# Mutating a minibinder against peptide deformylase

A histidine that helps hold the catalytic metal marks this site on bacterial peptide deformylase, the enzyme that removes the formyl group from new proteins. Here, a 72-residue minibinder against that site was mutated step by step, and each mutant was compared with the best design so far, called the reference. All structures and effects on binding were computed, not measured.

Target sequence: MDIEQTLERPLDGKILPLCTWPDPVLGGECTAVRAVTDEIMDLARNMAATMYASQGIGLAAPQIGQPLRMIVVDVTGPDKREQLITLLNPVIEHAEGCIDSDEGCLSLPQFRANVERAEVVRVRGQDLEGNEVVIEAEGLLAVCLQHEIDHLRGVLLIDKVGRLKRSMYERKIAKRVKRA

Starting binder: MYEITRVYRAKGTNRYYIVIKDLDSPIKFRTFSVKLSDDGKEVLKVSKSGKDISPEEIREIIKNHKIKEPKF

Structure prediction before any mutation:
């Protein structure tokens, strides 16, 4: 079999609608993934496809309506797609340092916040083969992992800002929903 | 040995994130953060993963690459 034919595989996964705040699925505790089933494999493909189509470098399963402890990250970006990481049941075991991070979120359209993140993290979870993996991360990868893992506890950027900034966004979203 | 994959800038700041493909690393990619002075002429801070790269080289990386904003 020609390796080039293998590399021409169709786009994996479906591009799914993003859930946006205040969708309740974004605010809840996510359930552990107990086994890597065909459904979990499909979800992984759909999450990656949705992340890339949305021009994102990270996505958590609740952002596409699945309250599961599952994230995808690729800090090389949607135009490169060279370092896709899929983690099941990720847990931050160690966090060190402090960095100010200006972040947006695919589930908070037109919202940005400056938040504090650990500069270095060690994250444990499972890969799509069911094997335990440990990721030592710093820089943007560390920031991205923390952002996506927050989603698994129902925590978004809007939960990390002061009341004034939150109220401004709440009014913006109420206006948008009324006109839809 | 490394290749520059992406340079990101945190909007409205002088902080950058550099993603490199490290051909000698088992992970292949590493990221690090850099803070420049307000005029962009001095490197004020480099995170751990970038400490082996000189300030002069860092400034050239930022100067010569398209700057993107990261989306989470």
């Amino acid at each position: 079999m020609d390796i080039e034919q293998t590399l021409e595989r169709p786009l994996d996964g479906k591009i799914l609608p993003l859930c946006t705040w205040p969708d309740p699925v974004l605010g809840g505790e996510c359930t552990a993934v107990r086994a890597v089933t065909d459904e979990i494999m499909d979800l992984a493909r759909n999450m990656a496809a949705t992340m890339y189509a949305s021009q994102g470098i990270g996505l958590a399963a609740p952002q596409i309506g699945q309250p599961l402890r599952m994230i995808v990250v690729d800090v090389t970006g949607p135009d490169k797609r060279e370092q896709l990481i899929t983690l099941l049941n990720p847990v931050i075991e160690h966090a060190e340092g402090c960095i100010d991070s200006d972040e947006g979120c695919l589930s908070l359209p037109q919202f940005r916040a400056n938040v504090e993140r650990a500069e270095v993290v060690r994250v444990r979870g499972q890969d799509l083969e069911g094997n335990e993996v440990v990721i030592e991360a710093e820089g943007l990868l560390a920031v991205c992992l923390q952002h996506e893992i927050d989603h698994l506890r129902g925590v978004l950027l809007i939960d990390k800002v002061g009341r004034l900034k939150r109220s401004m966004y709440e009014r913006k979203i109420a206006k948008r929903v009324k006109r839809a | 040995m490394y290749e520059i994959t992406r340079v990101y800038r945190a909007k409205g700041t002088n902080r950058y994130y550099i993603v490199i493909k490290d051909l000698d690393s088992p992970i292949k990619f590493r990221t690090f953060s850099v803070k420049l002075s307000d005029d962009g002429k001095e490197v004020l801070k480099v995170s751990k993963s970038g400490k082996d790269i000189s300030p002069e080289e860092i400034r050239e990386i930022i100067k010569n690459h398209k700057i993107k904003e990261p989306k989470f």

## 1. Phe72 to Tyr

The binder's last residue, Phe72, lay against the target's Ile57, Glu103, Leu140, Val143, Cys144 and His147. Tyrosine brought a large predicted gain, and this mutant became the reference. The new ring had the same neighbors, so the contacts do not explain the hydroxyl's benefit.

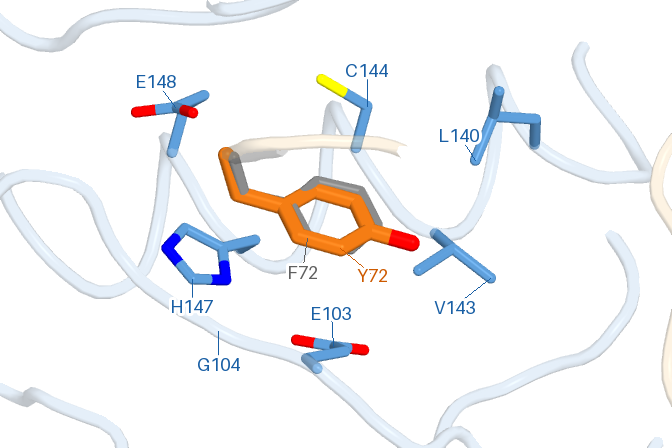
Phe72 (gray) to Tyr (orange), with target residues in blue, including Glu103, Cys144 and His147. Only one of the repeated predictions is pictured each time, with dashes for its possible hydrogen bonds; the discussion ignores those that don't recur across predictions.

## 2. Arg6 to Tyr, Tyr17 to Phe

On the binder's first two strands, Arg6 formed a salt bridge with target Asp79, and Tyr17 touched target Gly139, Leu140 and Val143. Predicted affinity was far lower after the double change. The mutant could not be placed reliably; losing the charge pair may have mattered, but neither mutation was tested alone.

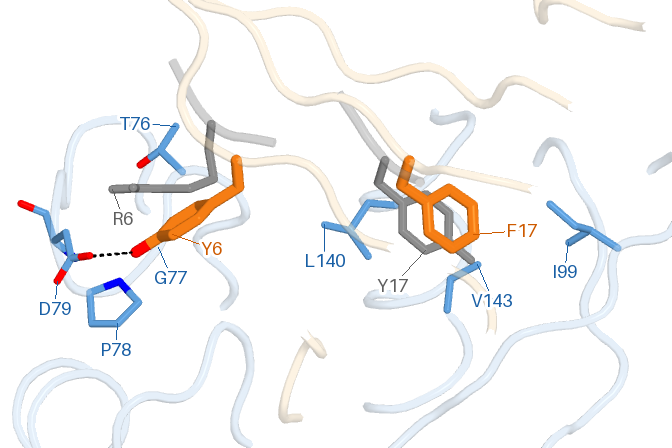
Arg6 to Tyr and Tyr17 to Phe, with target Asp79, Leu140 and Val143.

## 3. Tyr8 to Leu, Lys21 to Thr, Pro70 to Ala

Tyr8, on the first strand, touched target Ile57 and Leu140 and hydrogen-bonded to the backbone of Val75. Binder Lys21 paired with target Glu82, while binder Pro70 also rested on Leu140. The combination was computed to be strongly unfavorable. No dependable pose emerged, but leucine cannot make that hydrogen bond, nor threonine that salt bridge, and either could have contributed.

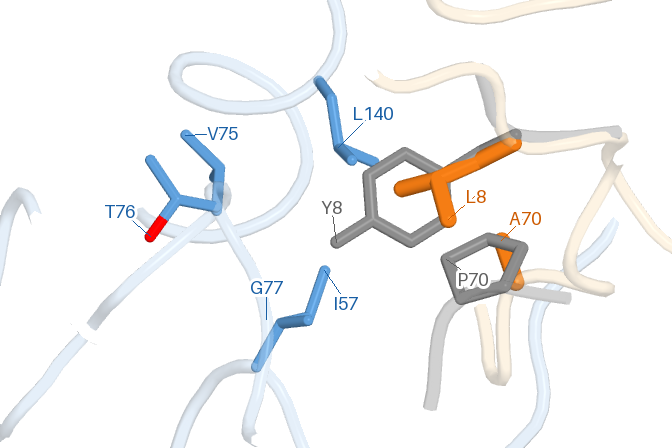
Tyr8 to Leu and Pro70 to Ala, overlaid on the earlier pose beside target Ile57, Val75 and Leu140.

## 4. Lys45 to Met

From the fourth strand, Lys45 made a salt bridge to target Glu119. The methionine mutant was a poorer predicted binder. Its neutral side chain found no lasting partner, suggesting that the positive charge had been useful.

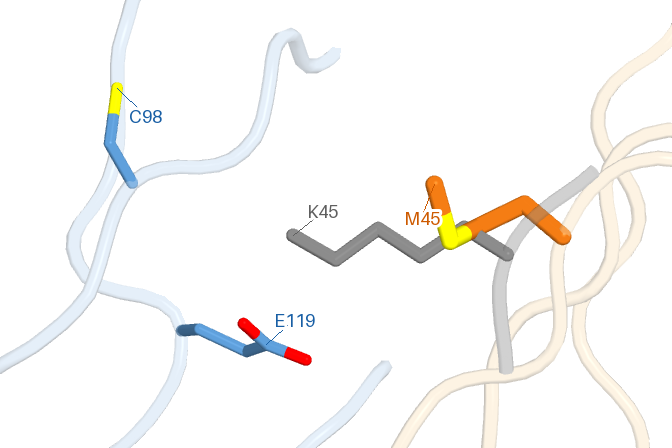
Lys45 to Met, near target Cys98 and Glu119.

## 5. Phe29 to Ser

Phe29, on the third strand, leaned against target Gln83. Serine was predicted to be very harmful. It still touched Gln83 and even hydrogen-bonded to it, but a small polar group probably could not replace the surface buried by a ring.

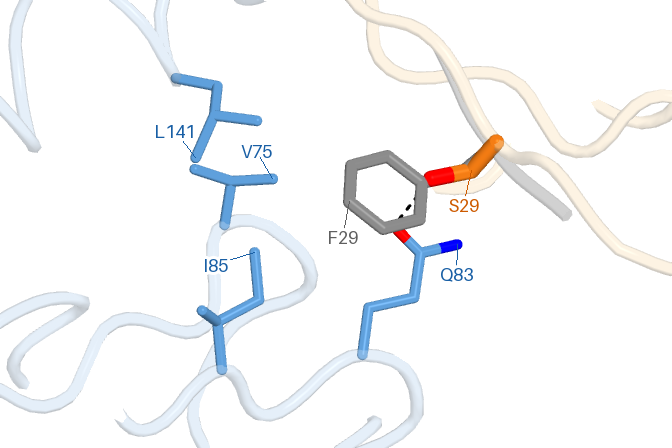
Phe29 to Ser, with target Val75, Gln83 and Leu141.

## 6. Tyr17 to Phe, Lys45 to Glu, Ser49 to Asp

Tyr17 sat on the target's Leu140 patch, Lys45 paired with target Glu119, and the binder's loop residue Ser49 hydrogen-bonded to target Glu138 through side chain and backbone. The result was a predicted loss. Phe17 kept the patch and added target Ile99, but Glu45 lost the salt bridge and Asp49 set a negative charge beside Glu138. Repulsion is a plausible cause, though no single mutation can be blamed.

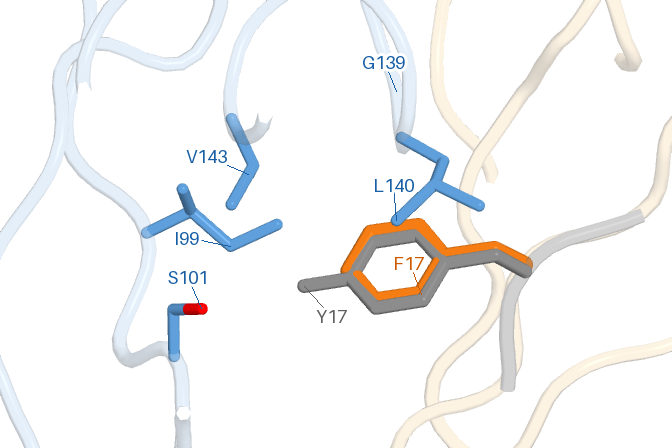
Tyr17 to Phe, with target Ile99, Leu140 and Val143.

## 7. Tyr17 to His

This time Tyr17, which covered target Gly139, Leu140 and Val143, was changed alone. Histidine was computed to be unfavorable. It reached only Leu140, so a smaller, more polar ring seems a poorer match for this nonpolar patch.

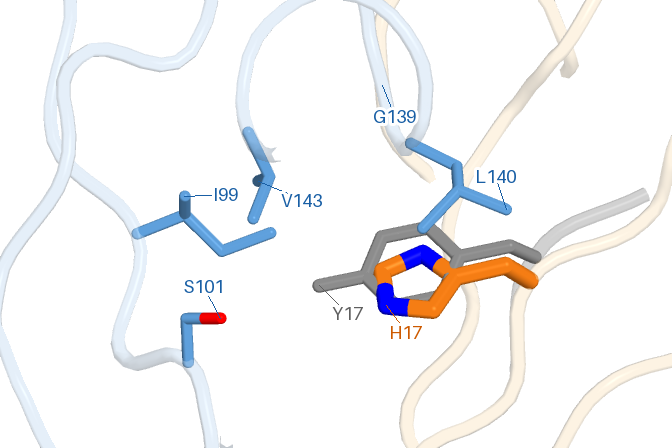
Tyr17 to His, beside target Gly139, Leu140 and Val143.

## 8. Tyr72 to His

Tyr72 occupied the target pocket lined by Ile57, Val143 and His147. With histidine there, predicted affinity was much lower. The pose was too uncertain to read contacts from, but the smaller ring may fill the pocket poorly.

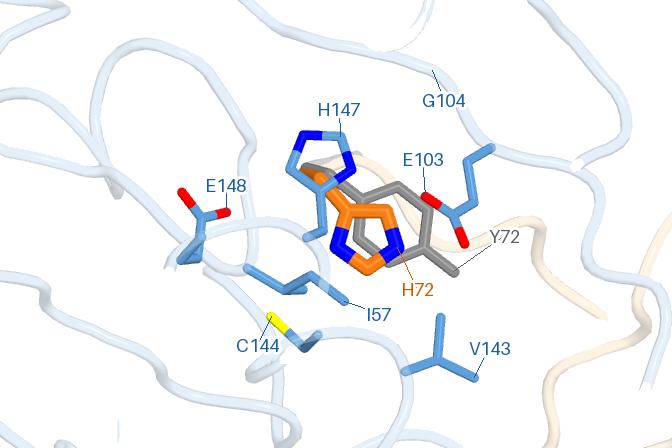
Tyr72 to His, among target Ile57, Val143 and His147.

## 9. Ser33 to Thr, Lys48 to Glu, Lys71 to Leu

Ser33 grazed target Gly139, and the backbone of Lys48 hydrogen-bonded to target Glu138. In the binder's tail, Lys71 touched target Gln55 and shared a backbone hydrogen bond with Ile57. Together the mutations gave a large predicted loss. Thr33 reached target Ile99 and Leu71 met target Gly104, Cys105 and Leu106, but Glu48 lost the bond to Glu138. An acid facing an acid may have outweighed the new packing.

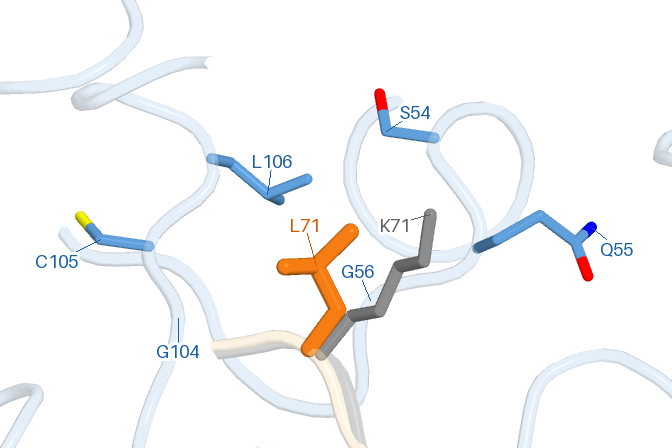
Lys71 to Leu, with target Gln55, Gly104, Cys105 and Leu106.

## 10. Thr5 to Val, Thr31 to Asn

Thr5, on the first strand, touched target Thr76 and Lys80. Thr31, on the third, hydrogen-bonded to the target backbone at Glu138, Leu140 and Leu141. This mutant was a far better predicted binder and became the reference. Val5 retained the Thr76 contact, while Asn31 simply rested against Leu141 without those hydrogen bonds. The contacts offer no clear explanation, and the credit belongs to the pair.

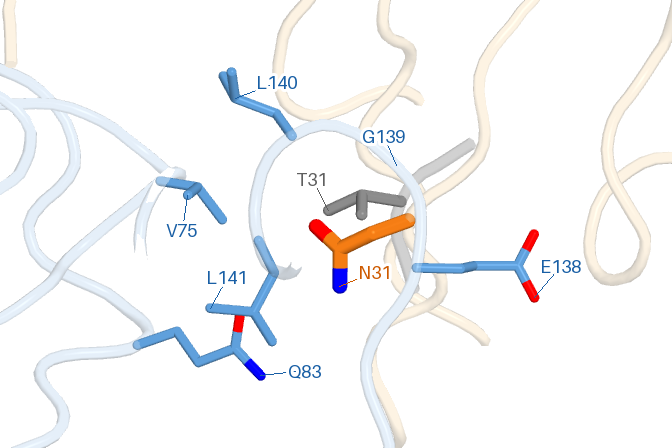
Thr31 to Asn, near target Glu138, Leu140 and Leu141.

## 11. Tyr8 to Ile, Phe29 to Asn

Tyr8 lay among target Ile57, Val75 and Leu140, and Phe29 against target Thr76, Glu82 and Gln83. Replacing both rings was predicted to be severely harmful. No trustworthy pose was found, though lost aromatic packing would fit the earlier result with Ser29.

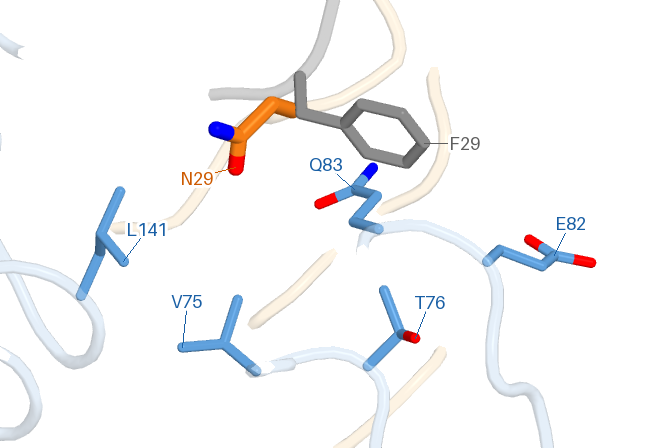
Phe29 to Asn, with target Thr76, Glu82 and Gln83.

## 12. Asn31 to Gln

Asn31 sat against target Leu141. Lengthening it by one methylene was computed to be highly unfavorable. Gln31 regained the hydrogen bonds that threonine had made, but binder Tyr17 lost contact with target Val143, and binder Tyr72 with target Gly104. Making those bonds may come at the expense of fit elsewhere.

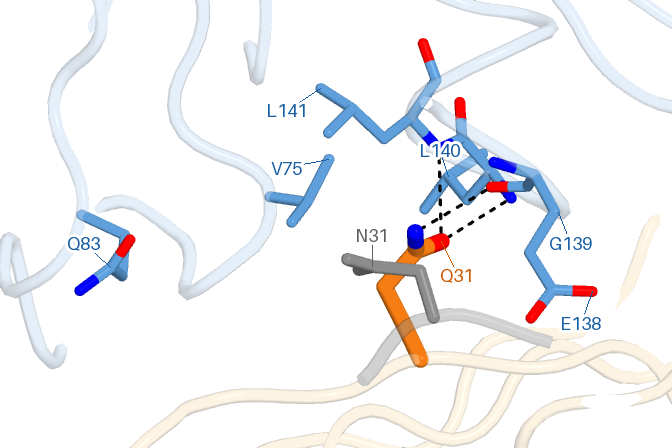
Asn31 to Gln, beside target Glu138, Leu140 and Leu141.

## 13. Lys11 to Pro, Lys68 to Tyr, Lys71 to Ile

Among these loop lysines, Lys11 touched target Arg112, Lys68 had no regular partner, and Lys71 met target Gln55 and Ile57. Predicted affinity was higher, making this mutant the reference. Pro11 stayed against Arg112, and Tyr68 brushed target Asp79. Ile71 kept the lysine's contacts and added target Gly56 and Leu106. Extra packing or less positive charge beside Arg112 might account for the gain, but these effects were not separated.

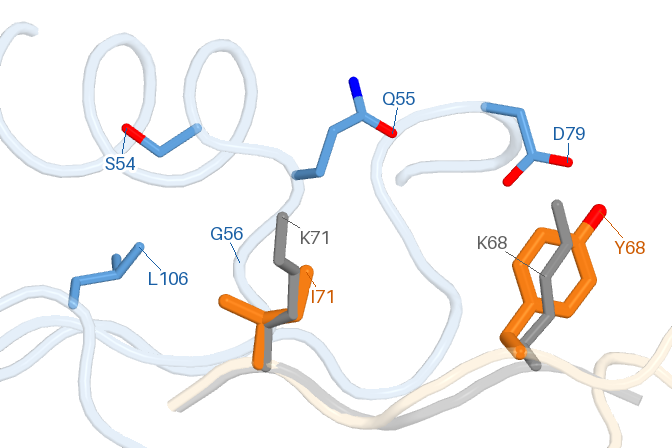
Lys71 to Ile and Lys68 to Tyr, with target Gln55, Gly56, Asp79 and Leu106.

## 14. Tyr8 to Trp

Tyr8 still touched target Ile57 and Leu140 and hydrogen-bonded to the Val75 backbone. Tryptophan was predicted to be harmless but no real advance, so the reference kept tyrosine. Trp8 preserved those interactions and added target Gly77, while binder Arg6 lost its packing there. Either aromatic hydrogen-bond donor appears to serve.

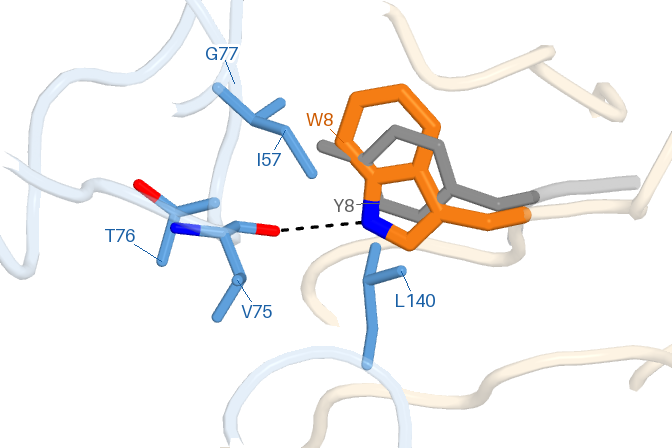
Tyr8 to Trp, among target Ile57, Val75, Gly77 and Leu140.

## 15. Tyr68 to Phe, Tyr72 to Phe

Tyr68 only skimmed target Asp79, whereas Tyr72 filled the pocket by target His147. Removing both hydroxyls produced a much poorer predicted binder. Phe68 held no persistent contact, and Phe72 kept most of the pocket contacts. The first mutant points to position 72 as the likelier cause.

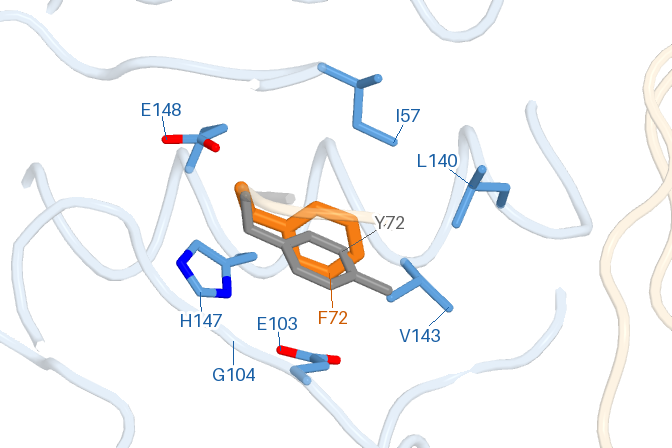
Tyr72 to Phe, with target Ile57, Glu103 and His147.

## What this target wants from a binder

The best design was mutant 13, a far better predicted binder than the start. It carried Val5, Pro11, Asn31, Tyr68, Ile71 and Tyr72.

Final binder: MYEIVRVYRAPGTNRYYIVIKDLDSPIKFRNFSVKLSDDGKEVLKVSKSGKDISPEEIREIIKNHKIYEPIY

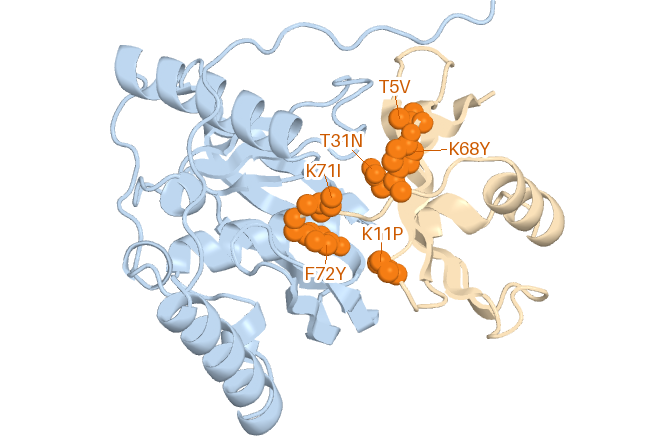
The final complex, with the target pale blue, the binder pale orange and side chains that differ from the start as orange spheres.

The predictions favored tyrosine at binder position 72, well ahead of phenylalanine or histidine, in the pocket by target His147. They also favored aromatic rings along the strands: tyrosine or tryptophan at 8 to bond with the backbone of target Val75, tyrosine over histidine at 17 on the Leu140 patch, and phenylalanine at 29 against target Gln83. Val5 with Asn31, and Pro11 with Tyr68 and Ile71, were supported as groups.

Around the rim, the modelled interface matched binder Arg6, Lys21 and Lys45 with target Asp79, Glu82 and Glu119, although only Lys45 was tested alone. The predictions argued against shrinking the rings, lengthening Asn31 and, less certainly, placing acids near target Glu119 or Glu138. New hydrogen bonds were not enough: both Ser29 and Gln31 added them, and both brought large predicted losses.